# Mutating a minibinder against ribosomal protein S17

The target is the archaeal 30S ribosomal protein S17.

Target sequence: MSKLSGLFPKPEKVCNDKKCPFHGNVNVRGKKIKAKVVSNRMQNTVVVEREYIRKDAKYGRFKVESSTISAHNPPCIDAKPGDDVIIMETRPLSKTVRFTVVQKNP

Starting binder, 64 residues: SIMYAGIEMAEEVEKEVGEEGAEEFVDIFNDVYDSGYSDAEILAIMREKFPKVVAKWEEKAQNQ

The two are predicted to dock like this:
């Protein structure tokens, strides 16, 4: 909890979400991942898209690829489609959600 | 975009030291990119790890 505040600005809003990395009982781990929010259709969950370089072994070319990740969206952050976010890994929060947003528009 | 600079640098690494070196470059670049650094910070980190590659890329960019 307090370690996260040393890495990221604490949101001005306070929430009572037990899955919030700032105000709840969920710890984050691993590295930060920079991504862009592409949808927020589910309550307190976003789908984000990250970019990376990959070599196509068949054609021998490097290219920019992307993948999507579902992440928890704490109400105190409330990231929206189009926002740039930082996400970090958590314990499984659901079958598909193993990350949480920790900062928007960094 | 720093992503296209990353691709150009990866191509240069492959020419200079081969596929394994380029794979290492790409892995490091992707990790640094993921970490939320600015484009300038990414370039500075990559310059420390791959000085010849970054110098060549900077020279090419200056000549455009």
């Amino acid at each position: 909890m307090s370690k996260l505040s040393g890495l990221f600005p604490k949101p001005e809003k306070v929430c009572n979400d037990k899955k919030c990395p700032f105000h709840g009982n969920v710890n984050v781990r691993g590295k930060k991942i920079k991504a862009k929010v592409v949808s927020n259709r589910m309550q307190n969950t976003v789908v984000v898209e990250r970019e990376y370089i990959r070599k196509d072994a068949k054609y021998g070319r490097f290219k920019v690829e992307s993948s999507t990740i579902s992440a928890h969206n704490p109400p105190c952050i409330d990231a929206k489609p189009g926002d740039d976010v930082i996400i970090m890994e958590t314990r499984p929060l659901s079958k598909t959600v193993r990350f949480t947003v920790v900062q928007k528009n960094p | 975009s720093i992503m296209y600079a990353g691709i150009e640098m990866a191509e240069e690494v492959e020419k200079e030291v081969g596929e394994e070196g380029a794979e290492e470059f790409v892995d490091i670049f992707n990790d640094v990119y993921d970490s939320g650094y600015s484009d300038a910070e990414i370039l500075a980190i990559m310059r420390e790890k791959f000085p010849k590659v970054v110098a060549k890329w900077e020279e090419k960019a200056q000549n455009q």

All structures here are computer models, and every effect on binding is predicted from them rather than measured.

## 1. V26A

The starting design is the first reference. In its second helix, V26 rests against I53 and F62, two hydrophobic strand residues of the target. Shortening it to alanine is expected to make little difference, so the reference stays. A26 still reaches both partners, although binder N30 loses its side-on contact with I53. A methyl group is apparently enough here.

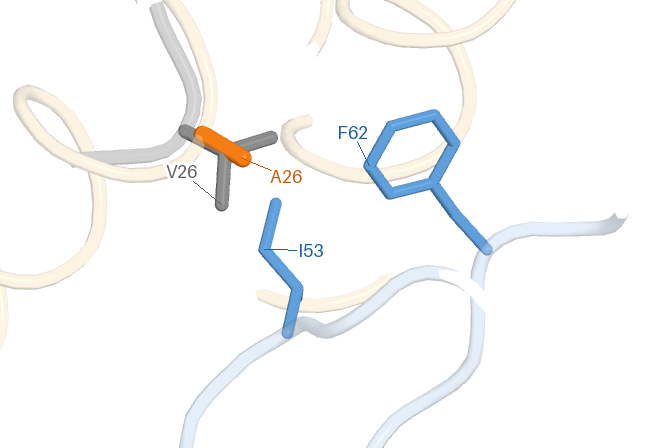
V26A beside target I53 and F62, with the old side chain in gray, the new one in orange and target residues in blue. Each close-up shows one of several predicted models, with close polar atoms joined by dashes; the text follows the consensus of the predictions, so the two can differ.

## 2. E14L

E14, in the binder's first helix, forms a salt bridge with target K55 and lies against target F62. With leucine here, predicted binding is essentially unchanged, and the mutation is dropped. L14 keeps the F62 contact but cannot pair with a charge. Binder E19 now touches K55, and contacts shift elsewhere, with binder Y33 leaving target E51. The salt bridge seems dispensable, perhaps because it competes with water.

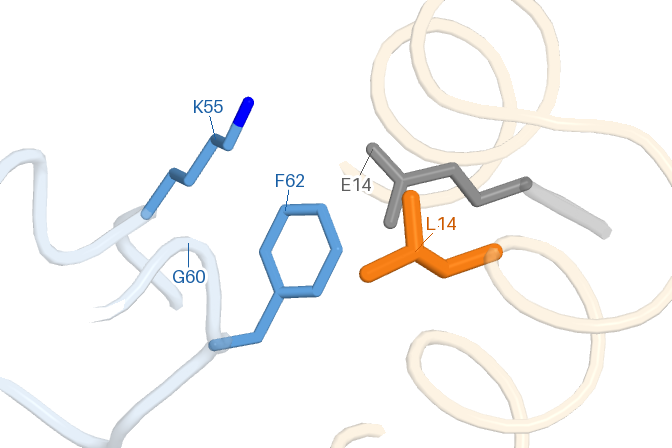
E14L with target K55, G60 and F62.

## 3. N30F

Binder N30, in helix 2, nestles against target Y52 and I53 and hydrogen-bonds to the backbone of I53. Phenylalanine is expected to hurt badly and is rejected. F30 touches the same residues without the hydrogen bond. Nearby, binder Y33 loses target E51, and binder D31 loses its salt bridge with target K31. The ring probably fits poorly where a small amide lies close to the target's main chain.

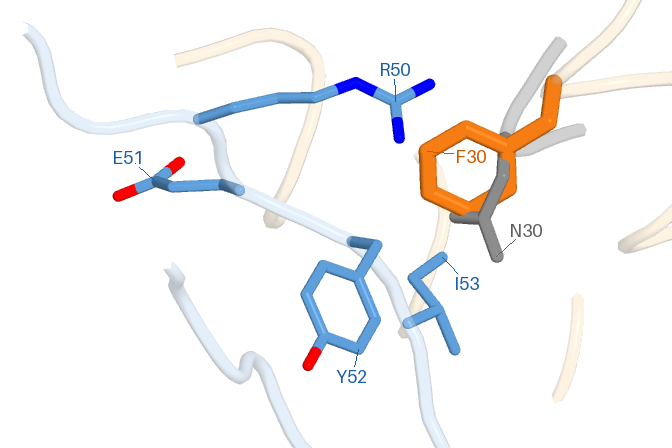
N30F with target R50, E51, Y52 and I53.

## 4. N30E

This variant replaces the same asparagine, the partner of target Y52 and I53, with glutamate. It too is expected to hurt severely, and N30 stays. E30 retains the Y52 contact and a hydrogen bond to the I53 backbone, but no longer sits snugly against I53. A hydrogen bond alone is thus insufficient. The extra length, or the cost of partly burying a charge, may be responsible.

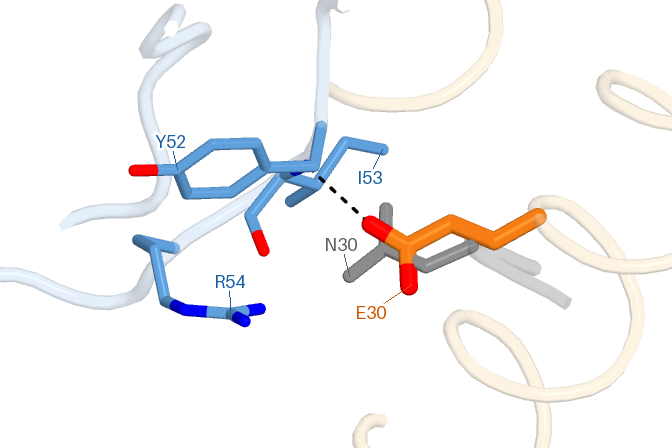
N30E with target Y52, I53 and R54.

## 5. V26H

Histidine takes the place of the binder valine that touches target I53 and F62. The mutation is expected to hurt greatly and is discarded. The model finds no reliable placement for the binder, so there are no new contacts to interpret. Plausibly, a larger, polar ring does not fit a hydrophobic space for which alanine suffices.

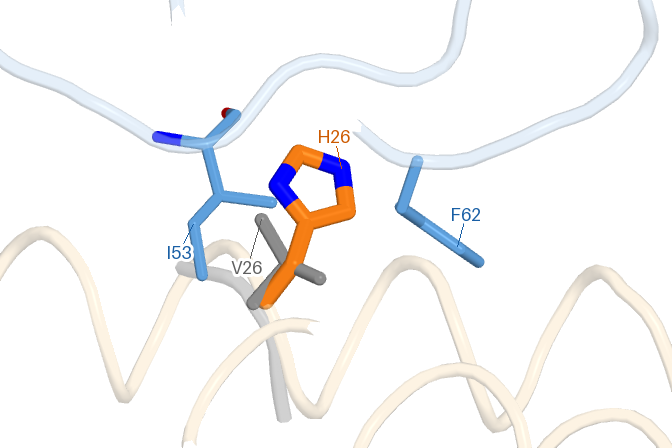
V26H with target I53 and F62.

## 6. V32L

Binder V32 lies in helix 2 and has no lasting contact with the target. Changing it to leucine is expected to help, and this variant becomes the reference. L32 stays clear of the target too, so contacts do not explain the gain. Leucine favors helices more than the beta-branched valine does, and it may steady the stretch that carries N30, Y33 and D34.

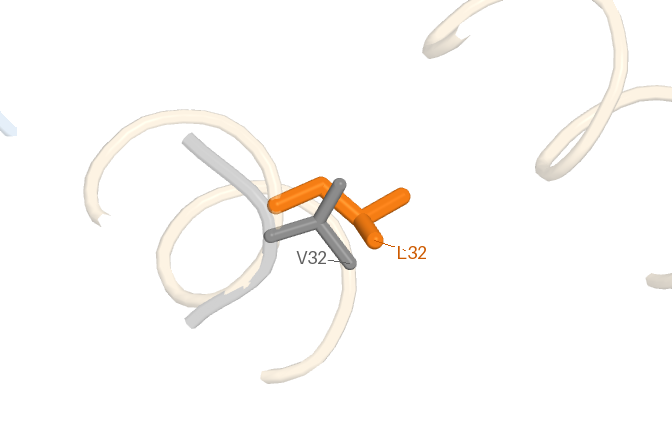
V32L, with no target residue near enough to be drawn.

## 7. Y4W

Y4, near the start of binder helix 1, has no regular partner on the target. Tryptophan is expected neither to help nor to hurt, and the reference keeps its tyrosine. W4 finds no partner either. A larger aromatic surface presumably offers little unless it is buried against something.

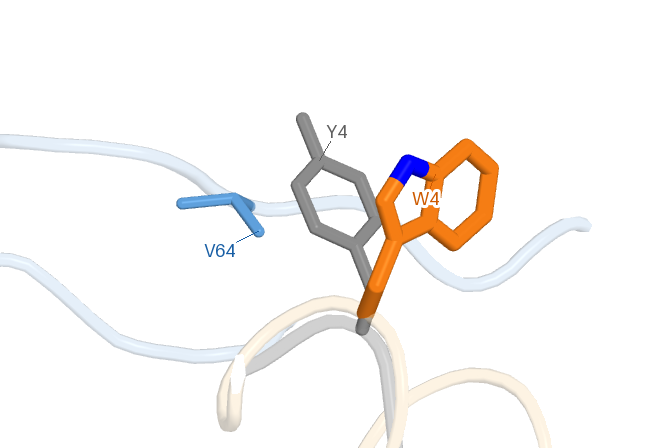
Y4W near target V64.

## 8. V26Y

Here tyrosine replaces binder V26 alongside target I53 and F62. The variant is expected to hurt heavily and is set aside. Y26 touches both residues and also reaches target K55, so a wider reach need not mean a better fit. Together with the alanine and histidine results, this suggests a size limit: a ring may prop the binder away from the target.

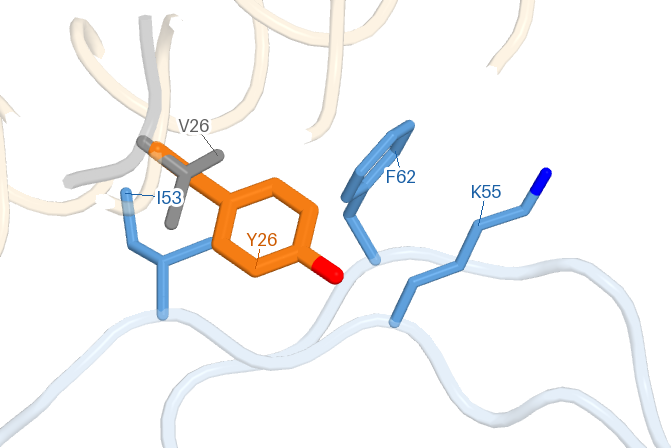
V26Y with target I53, K55 and F62.

## 9. M3Y

M3, in binder helix 1, lies among target E51, Y52 and V64. Swapping it for tyrosine is expected to hurt substantially, so methionine remains. Y3 keeps these neighbors and adds a hydrogen bond to the E51 backbone, but binder Y33 loses its hold on E51, hydrogen bond included. The rigid ring may crowd a site to which flexible methionine adapts. The loss at Y33 is unlikely to be the whole explanation, since E14L tolerates it.

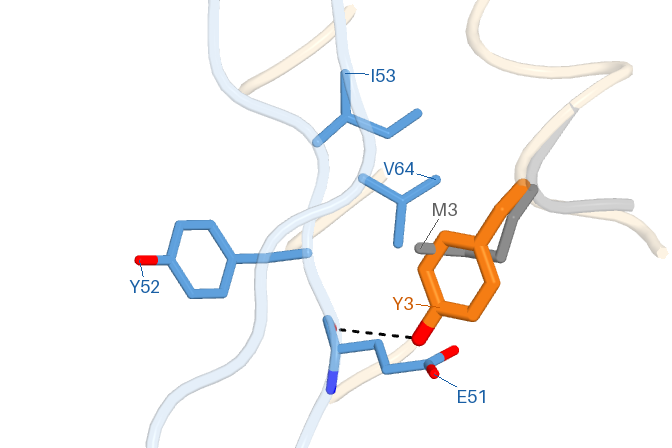
M3Y with target E51, Y52, I53 and V64.

## 10. G6A

Binder G6, in helix 1, only grazes target I53. Alanine is expected to be neutral and is not adopted. A6 is just as marginal a contact, and binder E14 slips off target F62. Alanine usually stabilizes a helix relative to glycine, but any such benefit does not show here.

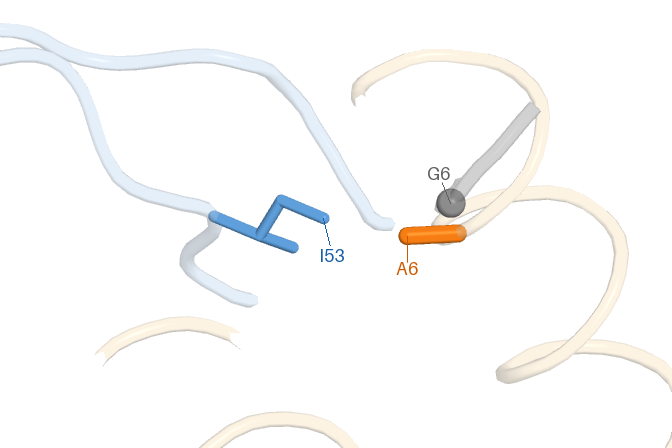
G6A near target I53.

## 11. Y4I

Isoleucine now replaces binder Y4, which makes no consistent contact with the target. No real change in binding is expected, and the reference stands. I4 likewise remains outside the interface. With aromatic and aliphatic side chains performing alike, this position seems to contribute little to recognition.

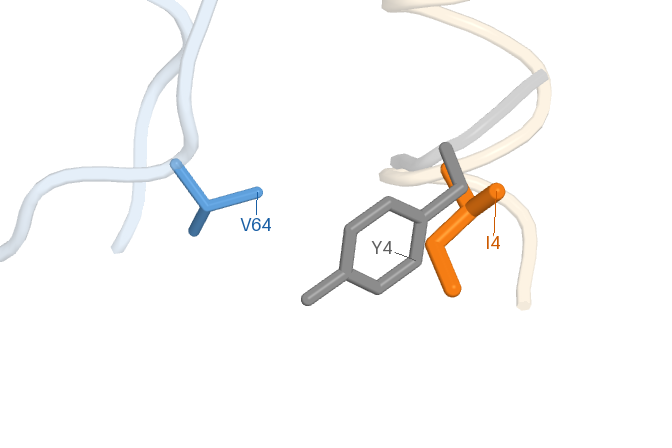
Y4I near target V64.

## 12. K49V

K49 sits in the binder's third helix, away from the target. Valine is expected to hurt, and the lysine is retained. V49 does not touch the target either, so the contacts offer no explanation. Valine's lower helix propensity, or the loss of a charged side chain, could unsettle the binder's own fold.

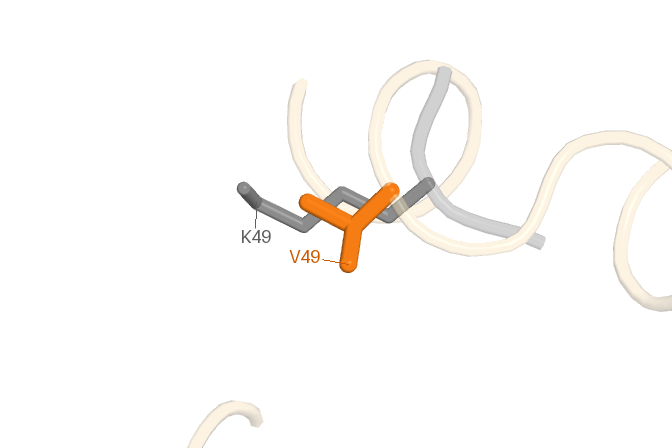
K49V, with no target residue within drawing range.

## 13. S35Q

At the end of binder helix 2, S35 brushes K32 in a target loop. Glutamine is expected to help, and it joins L32 in the new reference. Q35 lies against the neighboring target residue, K31. Its longer side chain probably reaches the lysine's hydrocarbon stem while leaving a polar tip available to water.

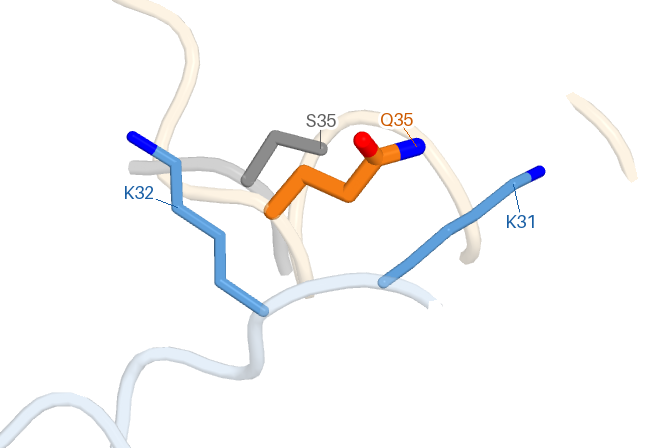
S35Q with target K31 and K32.

## 14. N30F

Phenylalanine is tested at binder position 30 again, now with L32 and Q35 present. N30 still touches target Y52 and I53 and bonds to the I53 backbone. Once more the mutation is expected to hurt badly and is rejected. This time the binder has no dependable modelled position. The improvements nearby evidently do not compensate for a ring at this site.

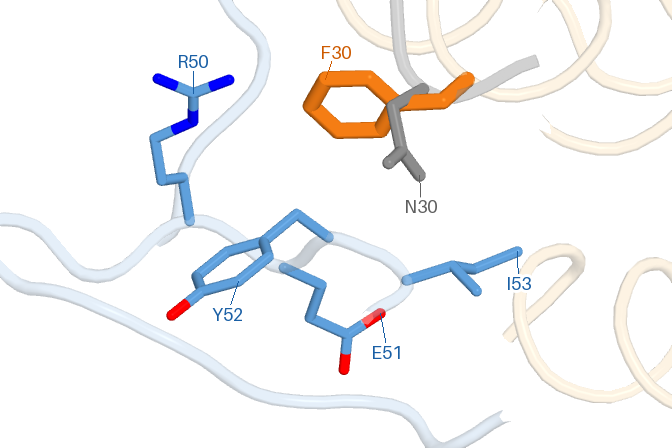
N30F with target R50, E51, Y52 and I53.

## 15. Q35D

Aspartate replaces binder Q35, which leans on target K31. This is expected to hurt a great deal, so glutamine is kept. D35 makes only glancing contact with target K31 and K32, while binder D34 picks up target I33. An acid beside lysines looks attractive, but no salt bridge from D35 appears. Like serine, aspartate may be too short, and its charge may be unfavorable at a helix's C-terminal end, beside binder D31 and D34.

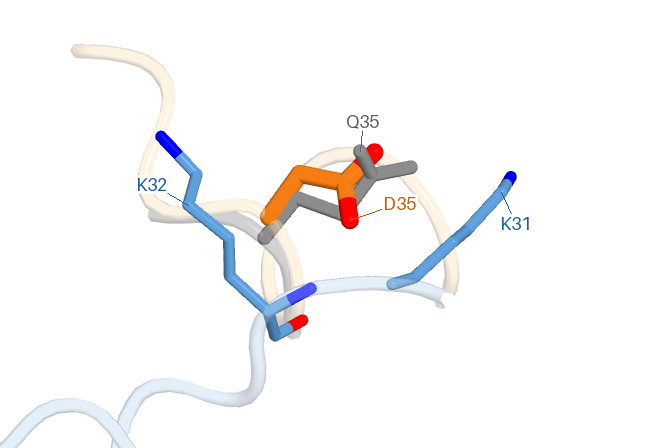
Q35D with target K31 and K32.

## 16. I7K

I7, in binder helix 1, contacts target I53, F62 and K63. Lysine is expected to leave binding about where it is and is not carried forward. K7 gives up I53, keeps F62 and K63, and gains target V64. Its long hydrocarbon stem can probably stand in for isoleucine while the charged end stays in water.

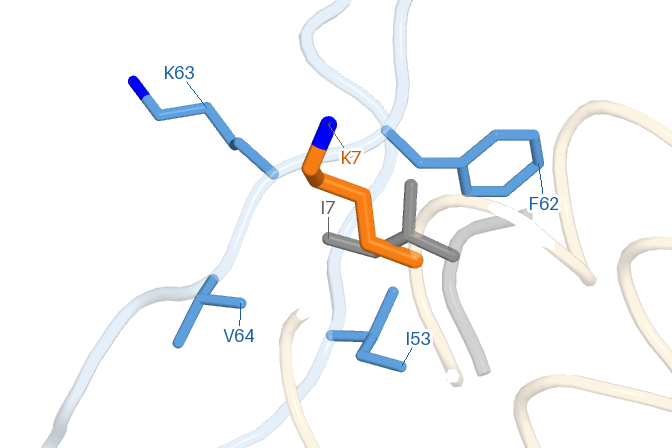
I7K with target I53, F62, K63 and V64.

## 17. E11V

One helical turn further along the binder, E11 rests against target F62. The expected effect of valine is negligible, and the reference is unchanged. V11 maintains the same contact. The aromatic ring seems to need only some hydrocarbon surface here, which either side chain can supply.

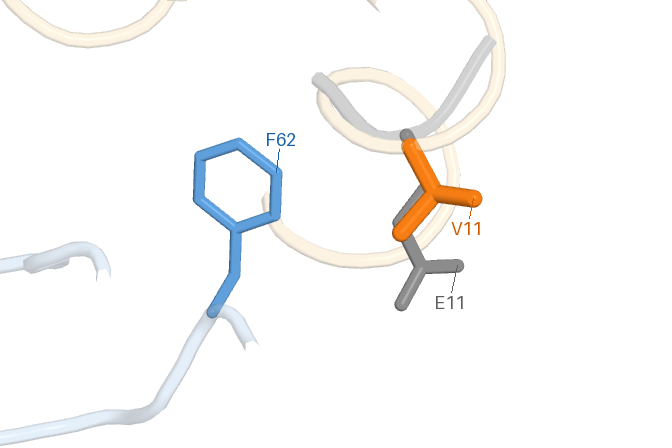
E11V with target F62.

## 18. N30W

Tryptophan replaces binder N30, the residue that meets target Y52 and I53 and bonds to the I53 backbone. It is expected to hurt severely and is discarded. No trustworthy arrangement of the complex emerges. Every replacement tried here is larger than asparagine, which suggests a tight space suited to a compact, neutral, polar group.

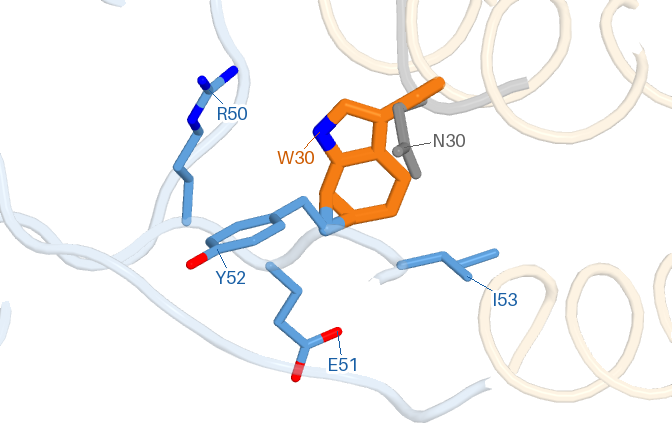
N30W with target R50, E51, Y52 and I53.

## The resulting design

The best design is V32L/S35Q. It is predicted to bind far better than the start, and its interface is modelled with confidence.

Final sequence: SIMYAGIEMAEEVEKEVGEEGAEEFVDIFNDLYDQGYSDAEILAIMREKFPKVVAKWEEKAQNQ

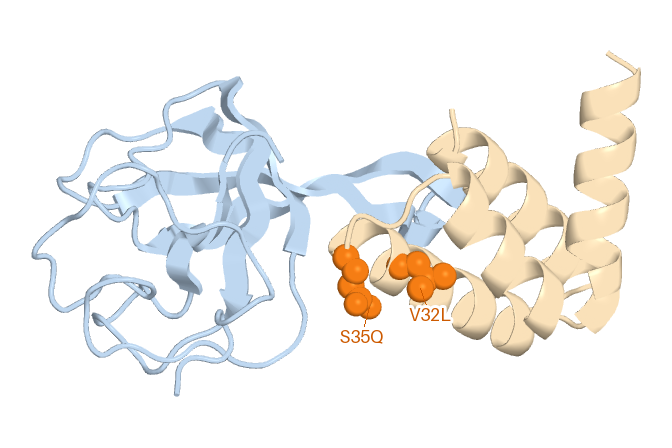
The final complex, with the target in pale blue, the binder in pale orange and the side chains changed by V32L/S35Q as orange spheres.

## What this target wants from a binder

The predictions favor two helices laid across the target's strands, covering I53 and F62 with binder I7, A10, E11, V26 and F29. Position 26 does best with a small hydrophobic residue, valine or alanine. Positions 7 and 11 are more forgiving, accepting lysine and valine respectively. At position 3, flexible methionine is preferred to tyrosine against target E51, Y52 and V64. Position 30 calls for asparagine, fitted closely against target Y52 and I53 and bonded to the I53 backbone.

Polar contacts surround this center in the final model. Binder Y33 hydrogen-bonds to target E51, D31 pairs with target K31, and D34 pairs with target R50 while bonding backbone to backbone with target K34. Binder E14 and E19 both pair with target K55, although the charge at 14 appears optional. At position 35, the predictions favor long, neutral glutamine against target K31. Away from the interface, they prefer leucine at 32 and lysine at 49 over valine, possibly for helix stability.

The changes to avoid are rings at binder positions 3, 26 and 30, glutamate at 30 and aspartate at 35, all of which are expected to hurt greatly.